The binding site on the small subunit of bacterial NAD(P)H nitrite reductase poses a problem of mixed chemistry. It is built mostly from loops, where acidic and polar side chains lie among valines, prolines and aromatic rings. A binder must cover the nonpolar surface while compensating the polar groups for the water they lose. The binder here is a nanobody of 118 residues. All structures and binding outcomes below are computed predictions, with no input from experiment.

Target sequence: MSWTPVCAYAAIPPERGVCALVGDRQVALFRTYEGHVHALDNLDPFSGAYVLSRGIVGTRKGEPTVASPLHKQVFSLVSGTCLDEEAVQVPVYAVRVAGGRVEVSV

Starting nanobody: EVQLVESGGGLVQPGGSLTLSCAASGSISSFRNMAWYRQAPGKKRELVAGISRGGKIFYMDSVKGRFTISRDNAKNSVYLQMNSLRAEDTAVYYCAAVLSRKTPYGYWGQGTLVTVSS

Computed backbone of the complex, before any changes:
């Protein structure tokens, strides 16, 4: 498992997302209110646009989520599963915070 | 360790058919979701079709009625039957899968090229 440093933890505002290029993947990074960091693929599978990092962070049934800014479909930040369409999901990437830096493994 | 391997791509004339296959190598686990994506030259990668372990299916609008996704849970395999192919279907097709809620990491194959051309 190879870890890539992508940004300072403090550079991700709470309840917001940022985008990072890790290898050939666009990775959306989210920081929840509780301070946890999650990493999803940035591709919105419904639109084909790389926009999930601009989505609205929320909670549904205790699970952290992001809603796409284009289609409002809601994805679990934990599993990548679309909560509105069971057959659809986005990849989740491993993420860690080490020494104040966010690192992602794709 | 799981790897996804696509096969079945090739050159086909407009109106033709191809079947794509994707099989997991390594330890077999039941995938929660399997899907086909494609990326045409100069375009963004897009979801073509998805299928859940329980058999729920999603198709992008442009392929409905022409493409059929199916899976064989015992073989951890997903298939895409592509009929009535058009030049716009030319792309590298990628298999994607997720194991379970407890291990949500996504897996991607290397891709198989489909070319629809006279």
């Amino acid at each position: 498992m190879s870890w890539t440093p992508v940004c300072a933890y403090a550079a991700i505002p709470p309840e917001r997302g940022v985008c990072a290029l890790v290898g050939d993947r666009q990775v959306a990074l989210f920081r929840t209110y509780e301070g946890h960091v999650h990493a999803l693929d940035n591709l919105d599978p419904f639109s084909g646009a790389y926009v999930l990092s601009r989505g609205i962070v929320g909670t549904r049934k205790g699970e952290p989520t992001v809603a796409s800014p284009l289609h409002k479909q809601v994805f679990s930040l934990v599993s990548g599963t679309c909560l509105d369409e069971e057959a659809v999901q986005v990849p989740v990437y491993a993420v860690r915070v080490a020494g104040g830096r966010v690192e992602v493994s794709v | 360790e799981v790897q996804l391997v696509e096969s079945g791509g090739g050159l086909v004339q407009p109106g033709g058919s191809l079947t794509l296959s994707c099989a997991a190598s390594g330890s077999i686990s039941s995938f929660r979701n399997m899907a086909w994506y494609r990326q045409a030259p100069g375009k963004k990668r897009e979801l073509v079709a998805g299928i859940s372990r329980g058999g729920k299916i999603f198709y992008m609008d442009s392929v409905k009625g022409r493409f059929t996704i199916s899976r064989d849970n015992a073989k951890n395999s997903v298939y895409l039957q592509m009929n009535s192919l058009r030049a716009e279907d030319t792309a590298v097709y990628y298999c994607a899968a997720v194991l379970s809620r407890k291990t949500p990491y996504g897996y991607w194959g290397q891709g198989t090229l489909v070319t629809v051309s006279s």

Residues are numbered sequentially along each chain, without an antibody numbering scheme. Each step mutates the parent, meaning the best design so far.

## Step 1: I51W

Carrying I51W, the binder is predicted to be greatly impaired relative to the parent. I51, in CDR2, only grazes target A87, and the mutant cannot be placed reliably on the target. So small a contact does not explain the loss, though the bulky indole may disturb the nanobody's own packing. I51 stays.

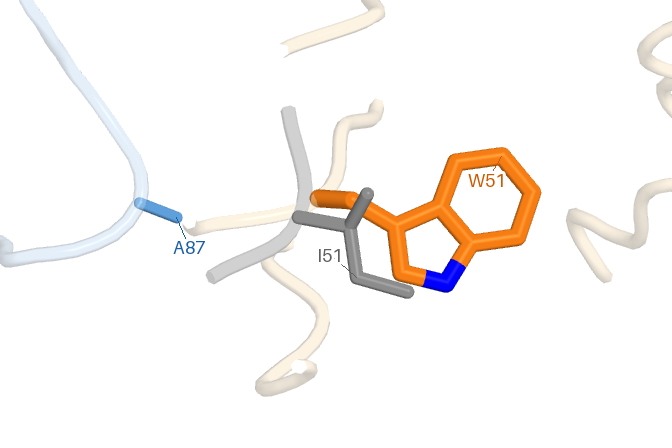
I51W beside target A87, with the old side chain in gray, the new one in orange and the target in blue. These views use one predicted model apiece and draw its polar contacts as dashes; some don't hold up in repeat predictions, and the text doesn't count them.

## Step 2: N33S

With N33S installed, the nanobody is expected to be an inferior binder. In CDR1, N33 hydrogen-bonds to the backbone of target E86 and rests against Q89. The mutant's binding geometry is uncertain, but serine may be too small to fill this space. N33 is retained.

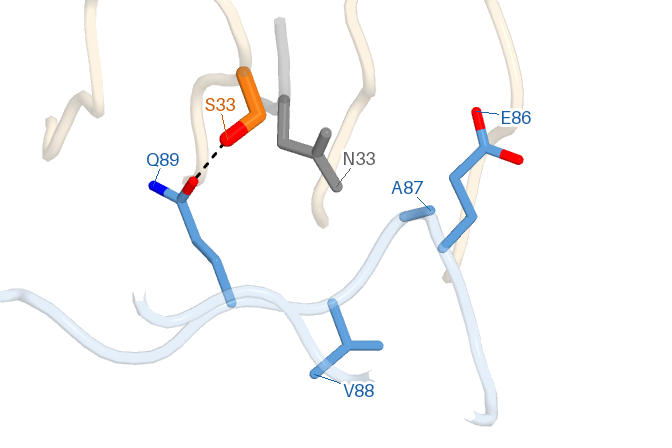
N33S with target E86, A87, V88 and Q89.

## Step 3: R32N/K56Y/V98H

The combination R32N/K56Y/V98H gives looser predicted binding than the parent. Before mutation, R32 in CDR1 brushes target S79 and T81, K56 in CDR2 lies against target E86, and V98 in CDR3 meets target Q89. No dependable model of the new complex emerges, and the three effects cannot be separated. None is kept.

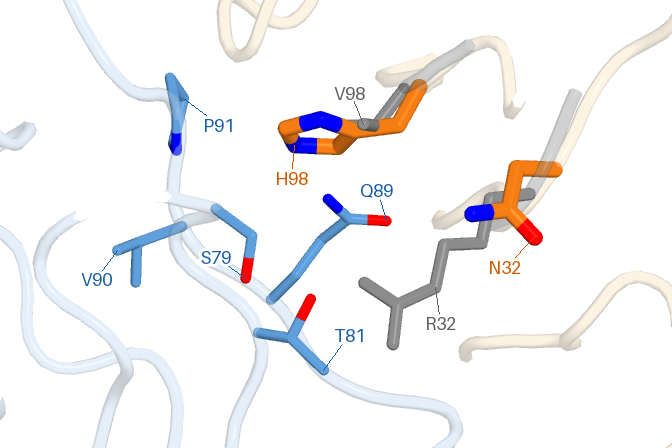
V98H and R32N laid onto the parent's pose, near target S79, T81 and Q89 to P91.

## Step 4: P104H

Carrying P104H, the binder improves in predicted binding. This CDR3 position lies against target V78 and S79 both before and after the change. Nearby, binder Y105 gains contact with target Y93, while framework Y37 loses its hydrogen bond to the backbone of target Q89. Releasing proline's constraint while supplying a larger ring may help the loop settle. This design becomes the parent.

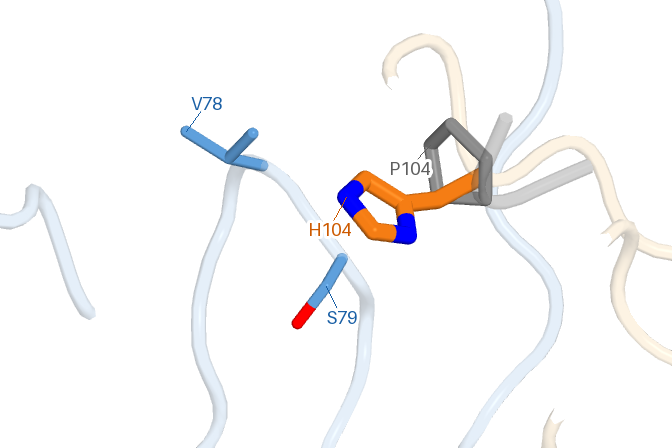
P104H with target V78 and S79.

## Step 5: V98R

With V98R installed, the nanobody is predicted to be a far inferior binder. The parent's valine rests on target Q89, whereas the arginine mutant has no well-defined placement. A charged group is costly to strip of water, and this spot may offer too little in return. The parent stands.

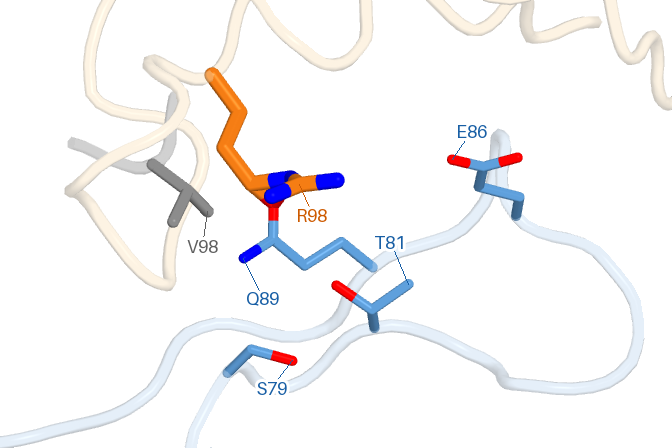
V98R with target S79, T81, E86 and Q89.

## Step 6: N33D/G50D/T103I

The next variant is N33D/G50D/T103I, and its computed binding is much looser. In the parent, N33 hydrogen-bonds to the target backbone at E86 and A87, G50 in CDR2 just reaches target A87, and T103 in CDR3 skims target V78 and V92. The new contacts cannot be assigned with confidence. Added carboxylates may be repelled by target E85 and E86, but no single mutation can be blamed. All are discarded.

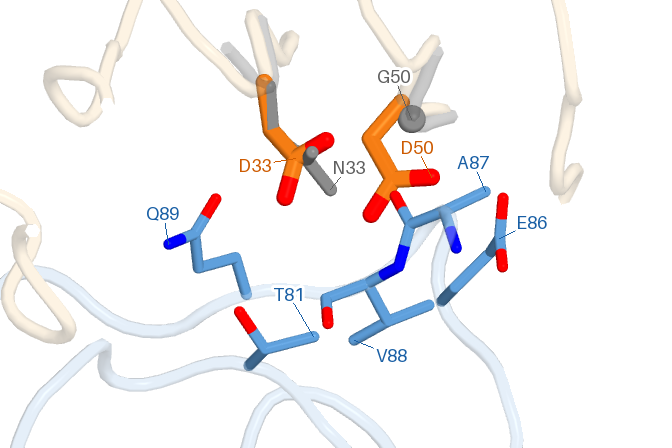
N33D and G50D laid onto the parent's pose, near target T81 and E86 to Q89.

## Step 7: H104S

Carrying H104S, the binder is impaired in modelled binding. Serine gives up histidine's packing against target V78 and S79 and touches V92 instead. This suggests that histidine contributes through its side chain, beyond simply replacing proline. H104 stays.

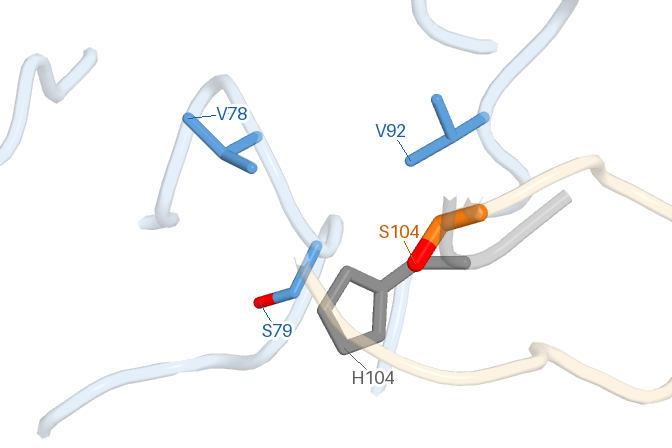
H104S with target V78, S79 and V92.

## Step 8: G54S/V98F/Y105A

With G54S/V98F/Y105A installed, the nanobody is expected to be a superior binder. In CDR2, S54 hydrogen-bonds to target E86, where glycine had no lasting contact. F98 extends valine's reach from target Q89 to V90 and P91. A105 gives up tyrosine's contacts with target M1 and A94, keeps Y93, and forms a backbone-to-backbone hydrogen bond with V92.

Elsewhere, binder S52 bonds to target E86 and the backbone of binder L99 bonds to target Q89. Framework Y37 and R45 leave target L43, and Y37 also leaves P45. The interface appears to trade framework packing for closer engagement of the loops, although this step cannot apportion the credit. All three mutations enter the parent.

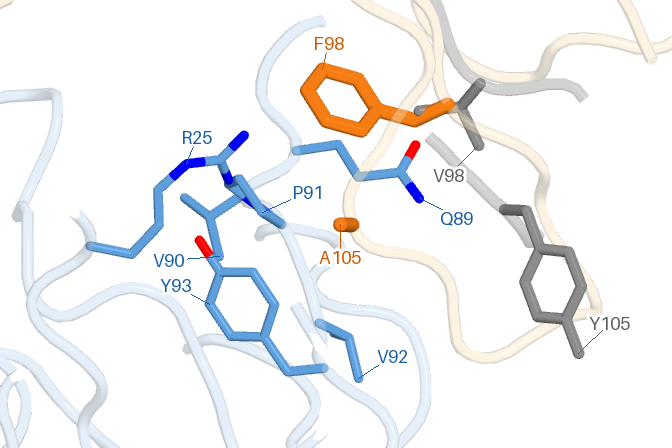
Y105A and V98F, with the old binder laid onto the new pose, near target R25 and Q89 to Y93.

## Step 9: F98K

Here the mutation is F98K, and predicted binding is far looser than the parent's. Lysine meets target S79 and Q89 but loses the ring's contacts with V90 and P91. The binder shifts, restoring contacts through Y37 while breaking hydrogen bonds from its N33, L99 and A105. As with arginine, charge seems poorly suited to this partly nonpolar patch. F98 stays.

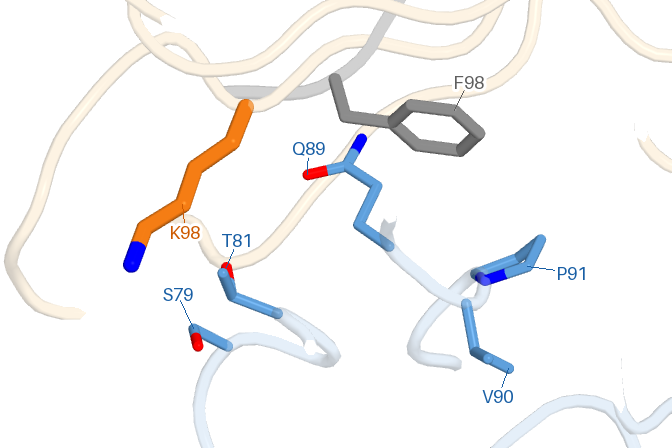
F98K with target S79, T81 and Q89 to P91.

## Step 10: T103S

Carrying T103S, the binder is essentially unchanged in predicted binding. Threonine rests against target V92, while serine only skims V92 and A94. The lost methyl group apparently contributes little, and the parent keeps T103.

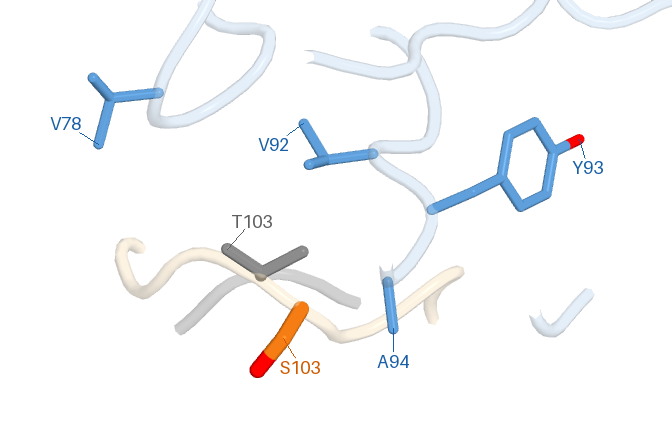
T103S with target V78, V92, Y93 and A94.

## Step 11: L99K

With L99K installed, the nanobody is modelled as a roughly equivalent binder. This CDR3 residue bonds to target Q89 through its backbone, which lysine does too, probably explaining the tolerance. The bond between binder A105 and target V92 disappears without an evident net cost. L99 is retained.

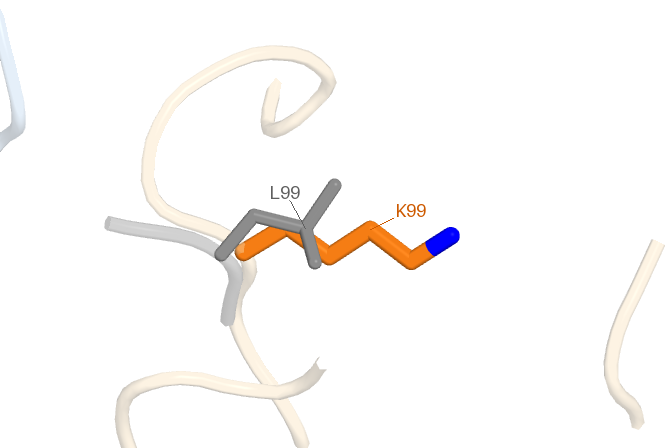
L99K, with no target residue near enough to be drawn.

## Step 12: F58L

The mutation F58L yields a binder predicted to be about as tight as the parent. In CDR2, F58 lies against target F46, E85 and V88; leucine keeps F46 and E85 but loses V88. A somewhat smaller hydrophobic group seems sufficient, but offers no advantage, so F58 remains.

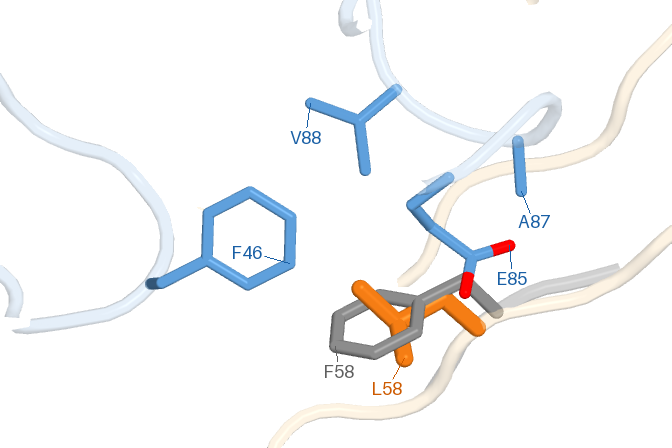
F58L with target F46, E85, A87 and V88.

## Step 13: F98Q

Carrying F98Q, the binder is impaired in computed binding. Glutamine hydrogen-bonds to target Q89 and the S79 backbone and touches V92, but no longer covers V90 and P91. The backbone bonds made by binder L99 and A105 are also lost. New polar contacts apparently do not replace the ring's packing and the loop position that accompanies it. F98 stays.

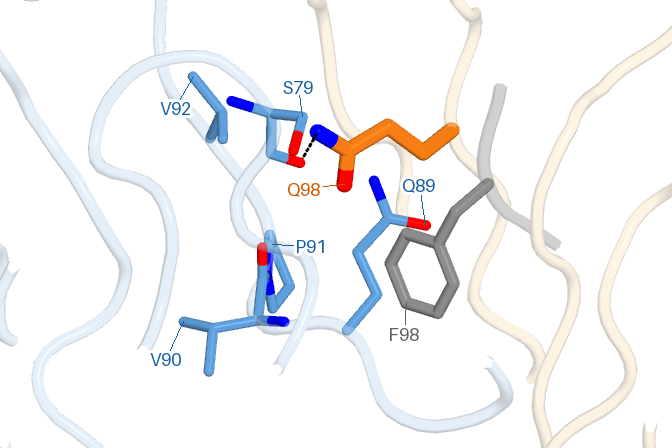
F98Q with target S79 and Q89 to V92.

## Step 14: N33V

With N33V installed, the nanobody is predicted to be a superior binder. Valine forfeits asparagine's hydrogen bonds to the target backbone at E86 and A87 and nestles against A87 and Q89. Binder R32 gains a hydrogen bond to target Q89, and the backbone of framework R45 gains one to target Y50.

Asparagine's bonds may barely repay the cost of removing its water. Valine fills the space without that cost, whereas serine was both polar and small. N33V is carried forward.

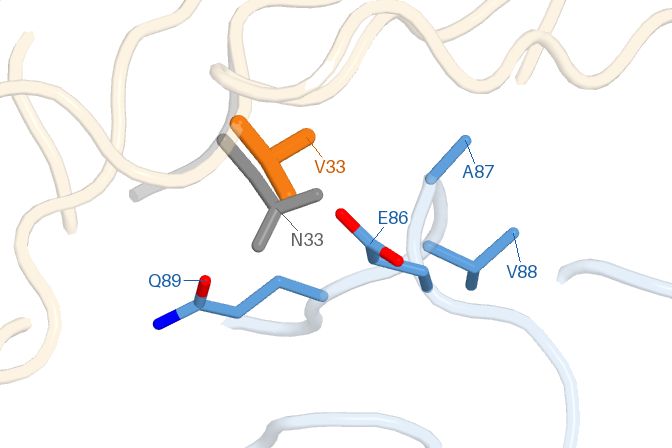
N33V with target E86, A87, V88 and Q89.

## Step 15: H104P

The reversion H104P makes predicted binding looser. In the current parent, H104 forms a backbone-to-backbone hydrogen bond with target V92. Proline touches target S79 and V92 without that bond, and binder A105 loses its hold on target V92 and Y93. Rigid and lacking an amide hydrogen, proline probably obstructs this backbone pairing. H104 is kept.

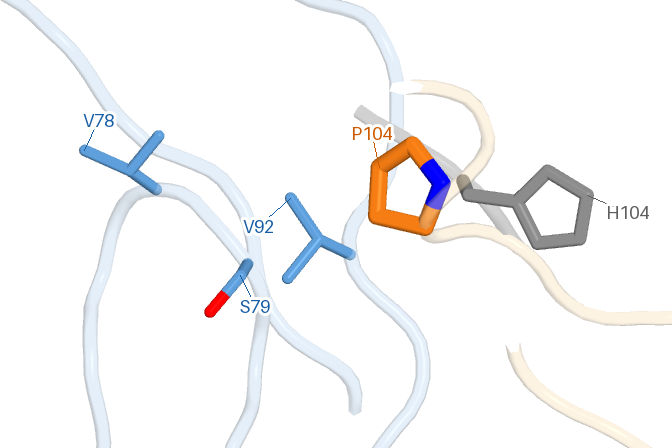
H104P with target V78, S79 and V92.

## Step 16: V33N/F58A/H104P

Carrying V33N/F58A/H104P, the binder is expected to be severely impaired. N33 recovers its bonds to the target backbone, but binder R32 loses its bond to target Q89. A58 touches target E85 in place of F46 and V88, and P104 scarcely reaches target V92. Both reversions restore residues that fared worse in single comparisons, so the cost of F58A itself is unknown. The parent stands.

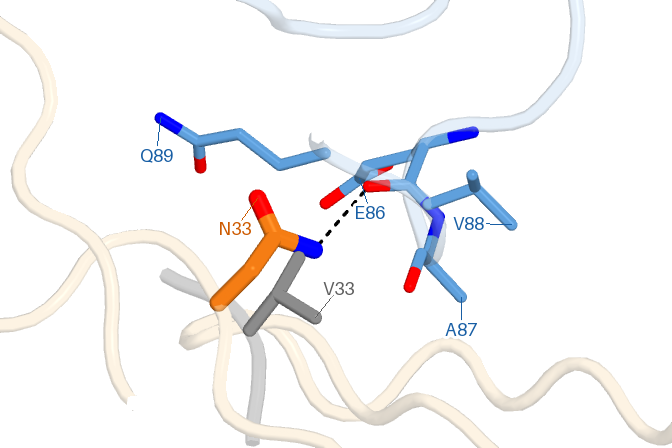
V33N with target E86, A87, V88 and Q89.

## Step 17: R32E/S54T/F98V

With R32E/S54T/F98V installed, the nanobody is computed to be a far inferior binder. R32 had touched target T81 and bonded to Q89 and the E86 backbone; glutamate makes no lasting contact. T54 preserves the bond to target E86, while V98 touches target S79 and Q89 and leaves P91. The backbone bonds of binder L99 and H104 disappear, as does the salt bridge from framework R45 to target D41. Charge reversal near an acidic loop and removal of the ring are both plausible causes, but neither is isolated. The mutations are discarded.

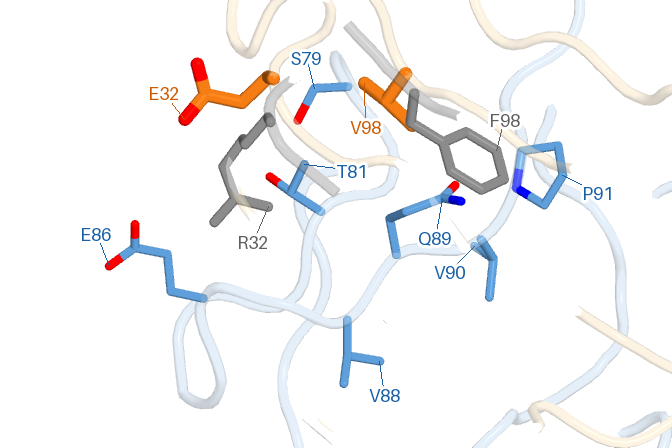
F98V and R32E with target residues including S79, T81, E86, Q89 and P91.

## The resulting design

The best design is that of step 14, carrying N33V/G54S/V98F/P104H/Y105A. It is predicted to bind far better than the starting nanobody, and its interface is modelled with confidence.

Final sequence: EVQLVESGGGLVQPGGSLTLSCAASGSISSFRVMAWYRQAPGKKRELVAGISRSGKIFYMDSVKGRFTISRDNAKNSVYLQMNSLRAEDTAVYYCAAFLSRKTHAGYWGQGTLVTVSS

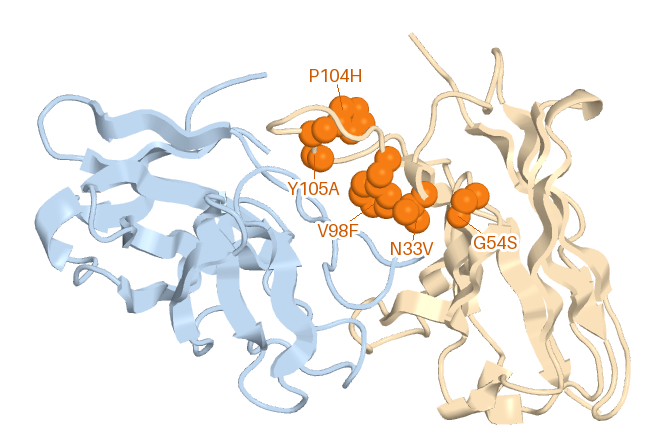
The whole final complex, with the target in pale blue, the binder in pale orange and side chains that differ from the start as orange spheres.

## What this target wants

The predictions favor a binder that follows the target loop from E86 to Y93, packing against its side chains and hydrogen-bonding to its backbone. At binder position 98 they favor phenylalanine over target Q89 and P91, and at 33 a compact nonpolar valine against target A87 and Q89. Histidine is preferred at 104, where it joins A105 in pairing with the backbone of target V92.

Around this core, binder R32, S52 and S54 supply hydrogen bonds at target E86, and framework R45 pairs with target D41. Binder L47 and F58 cover target P45, F46 and V88. The individual value of most of these contacts is untested, and S54 and A105 are supported only in combination with F98. Leucine at 58, lysine at 99 and serine at 103 are each tolerated.

The predictions disfavor charged or polar residues at binder position 98, serine at 33, proline or serine at 104, and tryptophan at 51. Added acidic residues near the target's acidic loop also look unfavorable, though that evidence comes only from combined mutations. At both 33 and 98, well-fitting nonpolar side chains are predicted to serve better than polar ones that offer hydrogen bonds.